User: The target is a DUF1788 domain-containing protein from Bacteroidota.

Target sequence: MTITQLYEQLANKDFQDPTTGNLYFPAYMYMYDPEQEYQIQAEIQNIRDRLYRPNSYLNVLVIDIFQEFLSFLKGNNFGKKTKYEFFLEQETIKPEKVDESLKRDANSDRFINYLHTRIQEHFSVSGDFEVGYVLVHGFGAIFPYLRASKFLNNFEKYISSRYKIILFYPGEAKEHYNLFGLLNDENLYRAIKLLN

Starting nanobody, numbered sequentially along the chain: QVQLVESGGGLVQAGGSLRLSCAASGSIYSAPKLGWYRQAPGKQRELVATINSLGFTNYADSVKGRFTISRDNAKNTVYLQMNSLKPEDTAVYYCRHDVGYGDEEISYWGQGTQVTVSS

Co-folded model of the target and the binder:
């Protein structure tokens, strides 16, 4: 699926219906070549702008999850310093412990709730739109601290019928996670891969 | 496939400075770890400096305070500013980019650039 075909899918009225299909979890993945990162980022903004046009009137939030994580670290203190400042200093001394701490923070309930609050704030002020999209990118830059599959597991409890979420994830189509419930029999949910 | 091209090497007198560049054929925004390594004749390749996506840097003890790694994501380029060069800094310098791909990490290496520091 090309980026143009992705736009056409998102603009499709049947796809926009929040009740479409038997989905417990309205999440989708678009996989791309890491070499195309800047092109993908530009196309995501273009998709948002085109979906806003009068004929679509779609509410679209774009999230760079890496920039959100960076803001989260800078907005939280560890003693008298921000976590960002503290980890910056510790990297030259205990880099393995910094890596462990970054993984813990990226997967923490505090960070995931921070993202949820950002989405809630966006949709609470955007009253006239019938359907919404949340487009999330930046998984390459936050790697290996937070993977898209782990993000979905952590974020599942916050997703609502007010929007569909699209994850832009660098990798190949042959990557298979518990996104379709095949390896986790306790929960059934679907993340439909948008083929590239 | 990412291709890396190093430049900026050459011959310099002790106490002098050089700036190495590593231009990538693709975006480095999604590269969680970028680095410079060096290999002197008859020695093993050793880490010189790293920088991650957050801008956190780490240096070999032998170069701390003299070398500075930086990245320019807009130009897809990583730099190594080398000051107060010593003859023992003579080596071939290699750029390395680690890139996330799915749940795995793929590493790319440049061809290397020679740095020679004369006494």
């Amino acid at each position: 699926m090309t980026i143009t075909q992705l736009y056409e899918q998102l603009a499709n009225k049947d796809f926009q219906d929040p009740t479409t299909g038997n989905l417990y979890f309205p999440a989708y993945m678009y996989m791309y070549d890491p070499e195309q990162e800047y092109q993908i980022q530009a196309e995501i903004q273009n998709i948002r702008d085109r979906l806003y046009r009068p004929n679509s009137y779609l509410n679209v939030l774009v999230i760079d999850i890496f920039q959100e994580f960076l803001s989260f670290l800078k907005g939280n203190n560890f003693g008298k310093k921000t976590k960002y400042e503290f980890f910056l200093e510790q990297e030259t001394i205990k880099p393995e412990k910094v890596d462990e701490s970054l993984k813990r923070d990226a997967n923490s309930d505090r960070f995931i709730n921070y993202l949820h609050t950002r989405i809630q704030e966006h949709f609470s002020v955007s009253g006239d739109f019938e359907v919404g999209y949340v487009l999330v990118h930046g998984f390459g830059a936050i790697f290996p601290y937070l993977r898209a599959s782990k993000f979905l597991n952590n974020f599942e409890k916050y997703i609502s019928s007010r929007y569909k979420i699209i994850l832009f994830y660098p990798g190949e189509a042959k990557e298979h996670y518990n996104l379709f419930g095949l390896l986790n029999d306790e929960n059934l949910y679907r993340a439909i891969k948008l083929l590239n | 496939q990412v291709q890396l091209v190093e430049s900026g090497g050459g011959l310099v007198q002790a106490g002098g400075s050089l700036r190495l560049s590593c231009a990538a054929s693709g975006s480095i925004y999604s590269a969680p770890k970028l680095g410079w390594y060096r290999q002197a004749p008859g020695k093993q390749r050793e880490l010189v400096a790293t920088i991650n996506s957050l801008g956190f840097t780490n240096y070999a003890d032998s170069v701390k305070g003299r070398f500075t790694i930086s990245r320019d994501n807009a130009k897809n380029t990583v730099y190594l500013q080398m000051n107060s060069l010593k003859p023992e800094d003579t080596a071939v310098y290699y750029c390395r980019h680690d890139v996330g791909y799915g749940d795995e990490e793929i590493s790319y290496w440049g061809q290397g650039t020679q740095v020679t520091v004369s006494s």

All structures and effects discussed here are computed predictions, not measurements.

Should the nanobody's Ser27→Leu mutant be considered a downgrade from the starting baseline?

Advisor: Yes, a predicted downgrade. Ser27, in CDR1, rests against the target's Glu37 and Tyr38, whereas leucine only grazes its Pro34 and Glu35. The binder's nearby Tyr29 also loses its hydrogen bond to target Asp64 and its packing on Phe66 and Ala141, suggesting that the bulkier side chain displaces the loop.

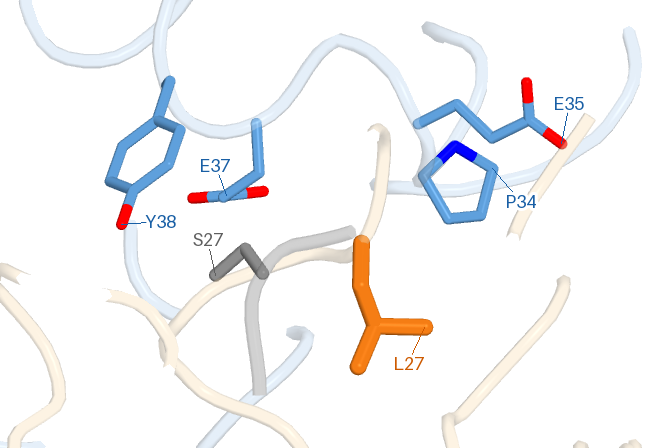
Ser27→Leu beside target Pro34, Glu35, Glu37 and Tyr38, with the old side chain gray, the new one orange and target residues blue. Throughout, dashed lines are the polar contacts of just the one model drawn; the text follows the consensus of the predictions, so the two can differ.

User: Would Ser27→Ala/Ser53→Arg/Asn58→Gly/Tyr101→Ile be expected to raise or lower binding?

Advisor: Lower it sharply, most likely, and no reliable complex emerges. In the baseline, Ser53 in CDR2 packs on target Phe66 and hydrogen-bonds to the Ala141 backbone, while Tyr101 in CDR3 lies on Pro34 and Gly171 and bonds to Glu172. Arginine may be too large for the first spot, and isoleucine cannot make the second's bond, but no single mutation can be blamed.

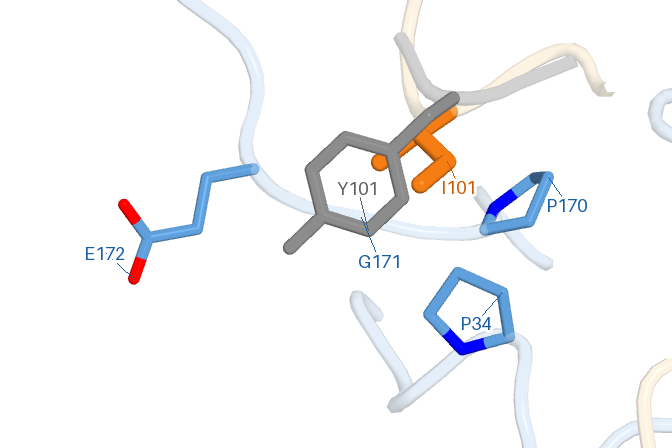
Tyr101→Ile with target Pro34, Pro170, Gly171 and Glu172.

User: Is it true that Ser30→Asn would leave binding unaffected?

Advisor: Yes, essentially unaffected in the prediction, so the baseline stays. Asparagine keeps this CDR1 position against target Glu37 and Gly140, and adds hydrogen bonds to Glu37 and the Pro34 backbone. The binder's Asp103 meanwhile loses its salt bridge to target Arg147, which may cancel the gain.

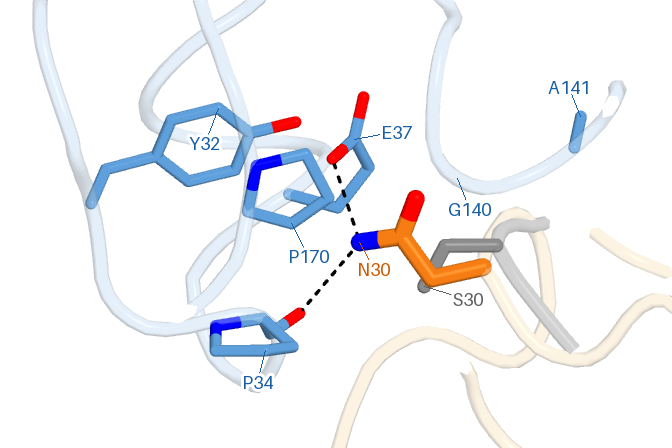
Ser30→Asn with target Pro34, Glu37, Gly140 and Ala141.

User: Does Ser30→His/Leu54→Tyr count as a downgrade?

Advisor: Yes, a large predicted one, with no trustworthy binding pose. Leu54 in CDR2 sits on the target's Phe66 and Leu102, a greasy site that may not accommodate tyrosine's hydroxyl. Histidine could equally be crowding the place Ser30 holds beside target Glu37 and Gly140.

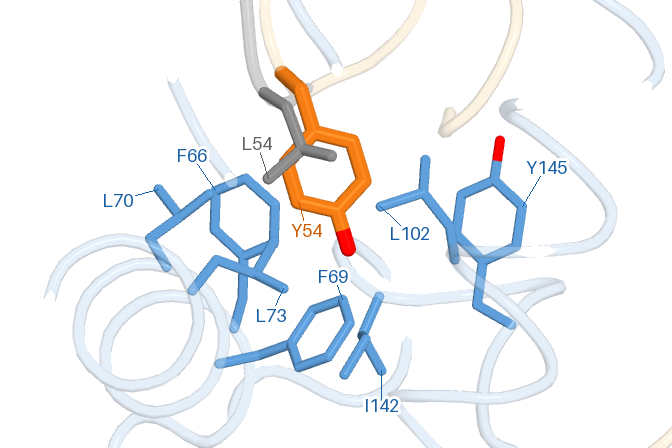
Leu54→Tyr with target Phe66, Phe69, Leu70, Leu73, Leu102 and Tyr145.

User: Which way would Leu54→Gly/Phe56→Arg be expected to move binding?

Advisor: Far down, most likely, and the binder cannot be placed with confidence. Phe56, also in CDR2, packs against the target's helical Tyr84, Phe87, Leu88, Glu91 and Val98. Putting a charge on that largely nonpolar surface while deleting the Leu54 side chain probably removes the loop's hydrophobic anchorage.

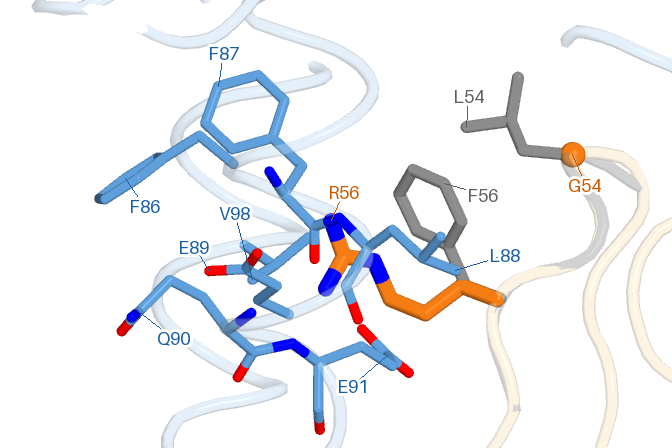
Leu54→Gly/Phe56→Arg laid onto the baseline pose, with target Phe87, Leu88, Glu91 and Val98.

User: Would Tyr29→Phe/Tyr101→Glu leave binding as it is?

Advisor: No, predicted binding drops steeply. Phenylalanine lacks the hydroxyl that bonds to target Asp64 and only skims Pro34, Glu35 and Glu37, while the binder's Ser27 and Ser30 lose packing too. Glu101 holds on to target Pro34 alone, and acidic Glu172, the tyrosine's partner, may repel it. Either mutation could be responsible.

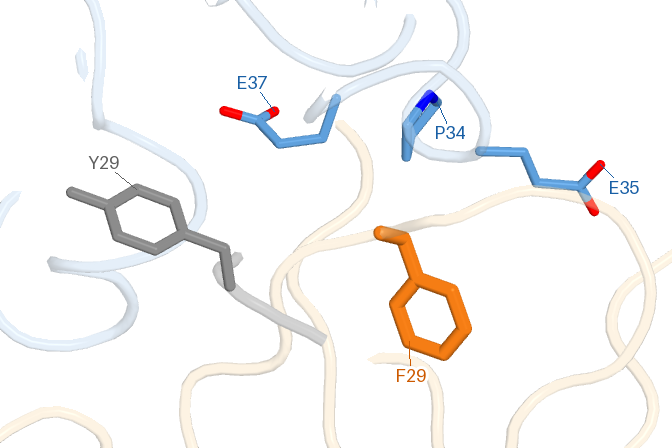
Tyr29→Phe near target Pro34, Glu35 and Glu37, with the old binder laid onto the new pose.

User: Should Pro32→Phe be considered a downgrade?

Advisor: No, a predicted upgrade, and it becomes the baseline. Both residues at this CDR1 position pack on target Phe143, but an aromatic ring plausibly covers it better, and removing proline frees the backbone. Target Glu35 also trades its hydrogen bonds with the binder's Gln1 and Val2 for one with Tyr108.

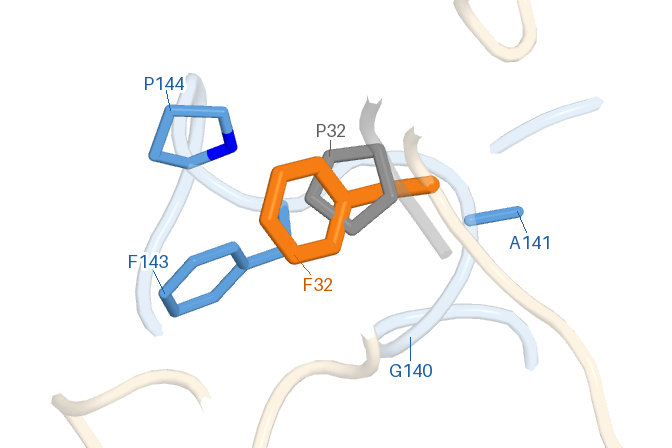
Pro32→Phe with target Gly140, Ala141, Phe143 and Pro144.

User: Relative to that baseline, would Leu54→Asn be expected to raise or lower binding?

Advisor: Lower it greatly, most likely, leaving no dependable pose. Asparagine is close to leucine in size but polar, and target Phe66 and Leu102 offer its amide no side-chain partner. As a lone mutation, it is good evidence that this site needs a hydrophobic residue.

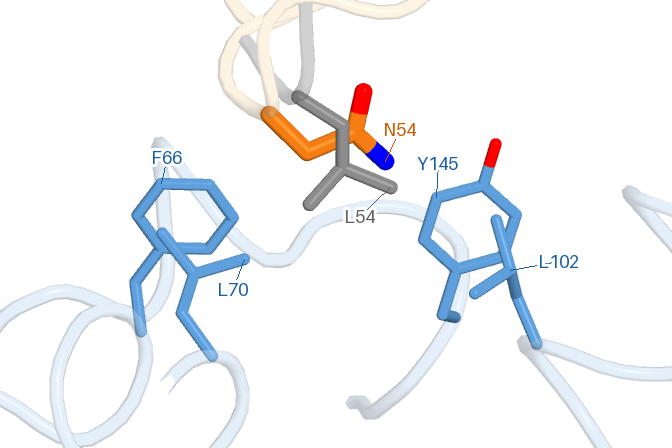
Leu54→Asn with target Phe66, Leu70, Leu102 and Tyr145.

User: Is binding unaffected by Ser30→His/Leu54→Trp?

Advisor: No, it is predicted to fall a long way. Tryptophan reaches beyond target Phe66 and Leu102 to Phe69, Leu70, Leu73 and Tyr145, but the backbone hydrogen bond to Tyr84 disappears, as does binder Phe56's packing there. His30 shifts from target Glu37 to Pro34. An oversized ring may be levering CDR2 out of place, though histidine could share the blame.

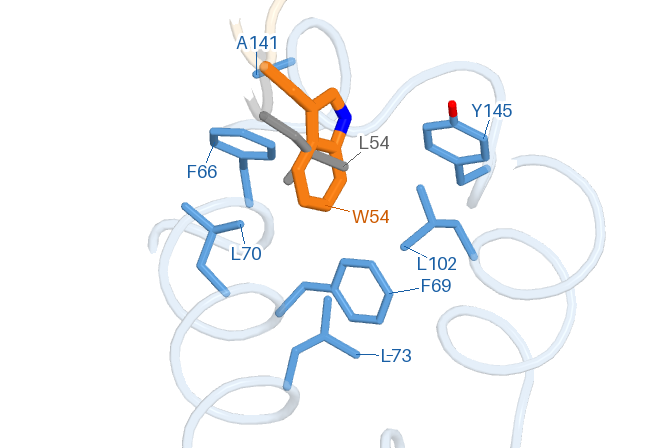
Leu54→Trp with target Phe66, Phe69, Leu70, Leu73, Leu102 and Tyr145.

User: Is Phe32→Pro/Lys33→Arg/Leu34→Met/Gly100→Tyr a step down from the baseline?

Advisor: Yes, a large one by the prediction. The restored proline only brushes target Phe143, which Tyr100 in CDR3 now packs against, and the binder's Val99 leaves target Pro34. Binder positions 33 and 34 make no lasting target contact before or after, so any effect of theirs is probably indirect. Giving up Phe32 likely contributes.

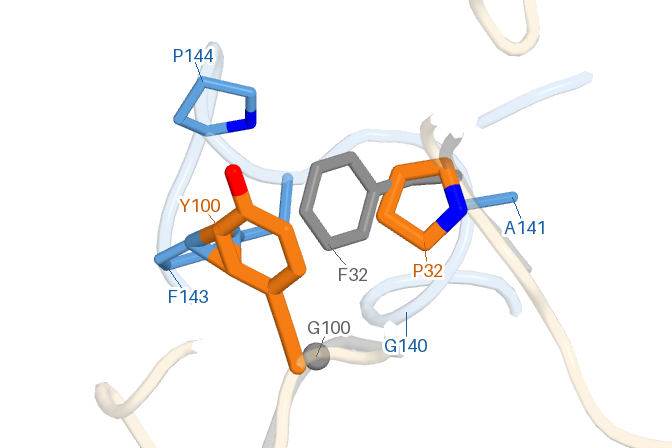
Phe32→Pro and Gly100→Tyr with target Gly140, Ala141, Phe143 and Pro144.

User: Would Ser30→Asn/Asn58→Arg be expected to strengthen or weaken binding?

Advisor: Strengthen it, most likely, and both mutations join the baseline. Asn58 in CDR2 has no stable partner, but the long, positive arginine forms salt bridges with target Glu91 and Asp99 and packs on Pro95. Asn30 stays against target Glu37. Since Ser30→Asn alone was neutral on the earlier baseline, arginine is the likelier source of the gain.

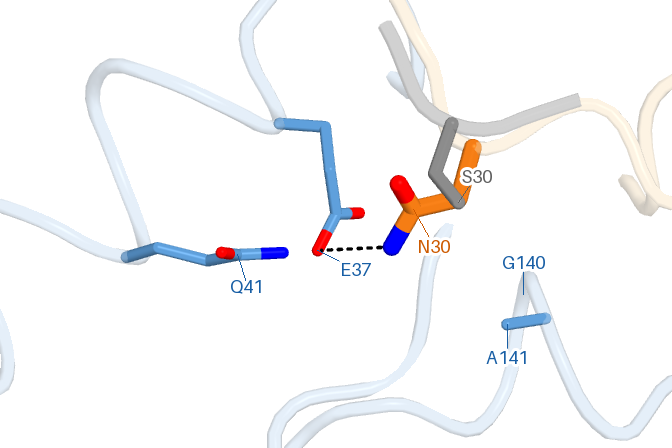
Ser30→Asn with target Glu37, Gln41, Gly140 and Ala141.

User: Is it true that Tyr29→Thr/Leu54→Phe would make no difference?

Advisor: Yes, predicted binding is essentially level, and neither is kept. Phenylalanine extends to target Phe69, Leu70 and Tyr145 while preserving the backbone bond to Tyr84 that the tryptophan mutant loses. Binder position 29 moves from target Glu35 to Tyr38, and the binder's Tyr108 loses its bond to Glu35. Gains and losses may be balancing.

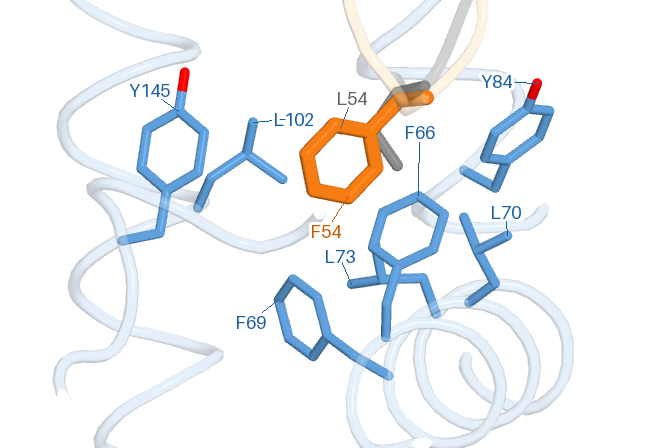
Leu54→Phe with target Phe66, Phe69, Leu70, Tyr84, Leu102 and Tyr145.

User: Should Tyr29→Thr/Glu104→Gly be considered a downgrade?

Advisor: No, it is predicted to be a lateral move, and the baseline holds. Thr29 gives up target Glu35 and makes only glancing contacts, while CDR3 position 104 hardly meets target Phe143 with either residue. The binder's Asn30 gains a backbone bond to target Ala141, but Arg58 loses packing. Neither replaced side chain looks essential in this baseline.

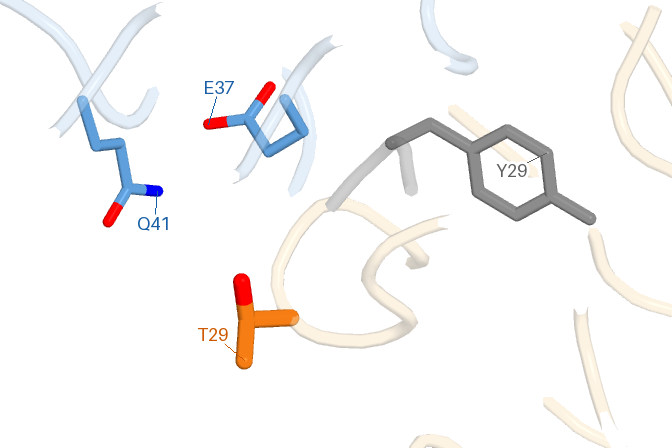
Tyr29→Thr near target Glu37 and Gln41, with the old binder laid onto the new pose.

User: Would Phe32→Pro/Gly100→Tyr be expected to raise or lower binding?

Advisor: Lower it, most likely. Tyr100 packs on target Phe139, Gly140, Phe143 and Pro170 and hydrogen-bonds to Tyr169, where glycine made only faint contact. Yet Pro32 loses the phenylalanine's reach to target Pro144, and the binder's Val99 and Tyr101 lose packing. The new contacts apparently do not repay those losses, though tyrosine's own effect is not isolated.

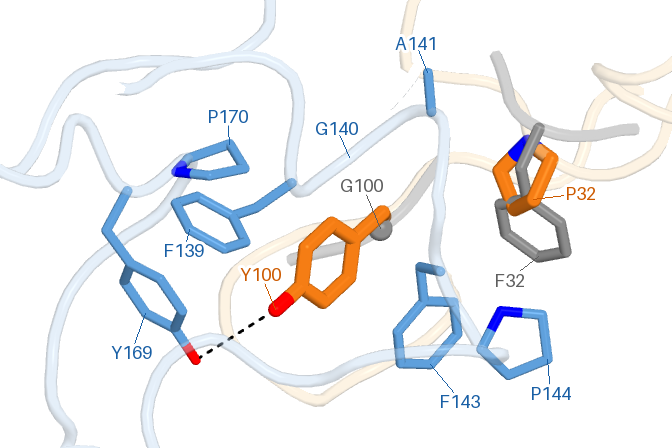
Phe32→Pro/Gly100→Tyr with target Phe139, Gly140, Phe143, Pro144, Tyr169 and Pro170.

User: Would Leu54→Phe/Thr57→Pro/Gly100→Met/Glu105→Pro leave binding unaffected?

Advisor: No, predicted binding rises, making this the new baseline. Phe54 packs on target Phe66, Phe69, Leu70, Leu73, Leu102 and Tyr145, with the Tyr84 backbone bond intact. Flexible, nonpolar Met100 settles against target Phe139, Gly140, Phe143, Tyr169 and Pro170. Pro57 in CDR2 has little contact, and Pro105 in CDR3 lies on target Phe143 as glutamate did, so the prolines may mainly stiffen their loops. Better hydrophobic filling is a plausible explanation, but the credit cannot be divided.

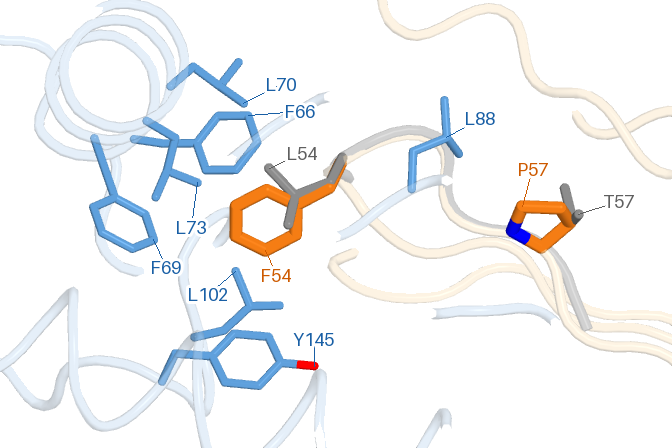
Leu54→Phe and Thr57→Pro with target Phe66, Phe69, Leu70, Leu73, Leu88 and Tyr145.

User: Is the binder's Gly102→Leu mutant a downgrade?

Advisor: No, essentially a lateral move in the prediction, so glycine stays. Leucine keeps this CDR3 position's backbone bond to target Pro170 and adds packing on Met31 and Tyr177. The binder's Tyr101 regains its bond to target Glu172, while Asp103 loses a backbone bond to Tyr169. The contacts do not show clearly why the extra packing brings no gain.

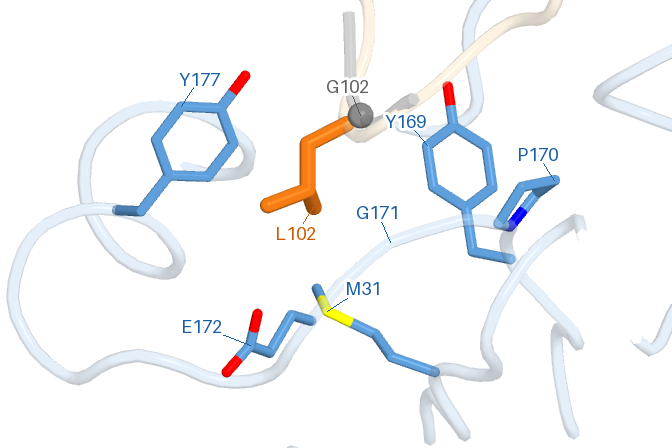
Gly102→Leu with target Met31, Tyr169, Pro170, Glu172 and Tyr177.

User: Which design is best overall, and what does this target want from a binder?

Advisor: The best carries Ser30→Asn/Pro32→Phe/Leu54→Phe/Thr57→Pro/Asn58→Arg/Gly100→Met/Glu105→Pro, and is predicted to bind far better than the start, with a confidently modelled interface.

Final sequence: QVQLVESGGGLVQAGGSLRLSCAASGSIYNAFKLGWYRQAPGKQRELVATINSFGFPRYADSVKGRFTISRDNAKNTVYLQMNSLKPEDTAVYYCRHDVMYGDEPISYWGQGTQVTVSS

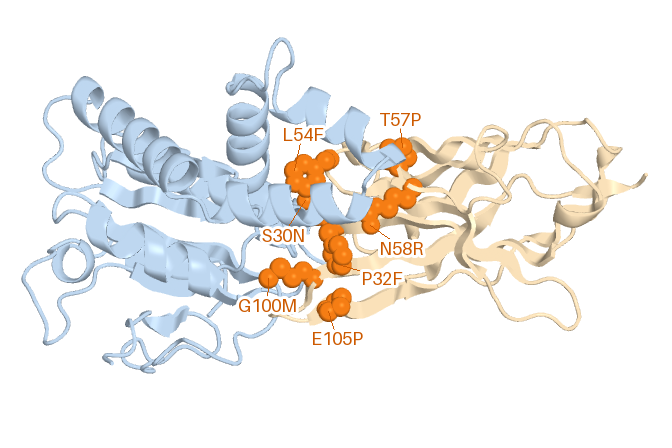
The whole final complex, with the target pale blue, the binder pale orange and side chains that differ from the start as orange spheres.

The predictions favor a hydrophobic CDR2, with leucine or phenylalanine at binder position 54 in the pocket around target Phe66, and Phe56 against the helix bearing Tyr84 and Leu88. Beside them, Arg58 complements the target's acidic Glu91 and Asp99. Around target Phe143, they favor an aromatic at binder position 32, accompanied in the best design by Met100 and Pro105. That design also keeps a small Ser53 near target Ala141, Tyr101 on target Pro34, and Asp103 paired with target Arg147.

They disfavor leucine at binder position 27, proline at 32 and polar asparagine at 54. Glycine, tyrosine or tryptophan at 54, histidine at 30, arginine at 53 or 56, and isoleucine or glutamate at 101 are suspect too, though each appears only in combination. Added contacts alone are a poor guide, since the favored designs fill the target's nonpolar sites while keeping CDR2's backbone hydrogen bond to target Tyr84.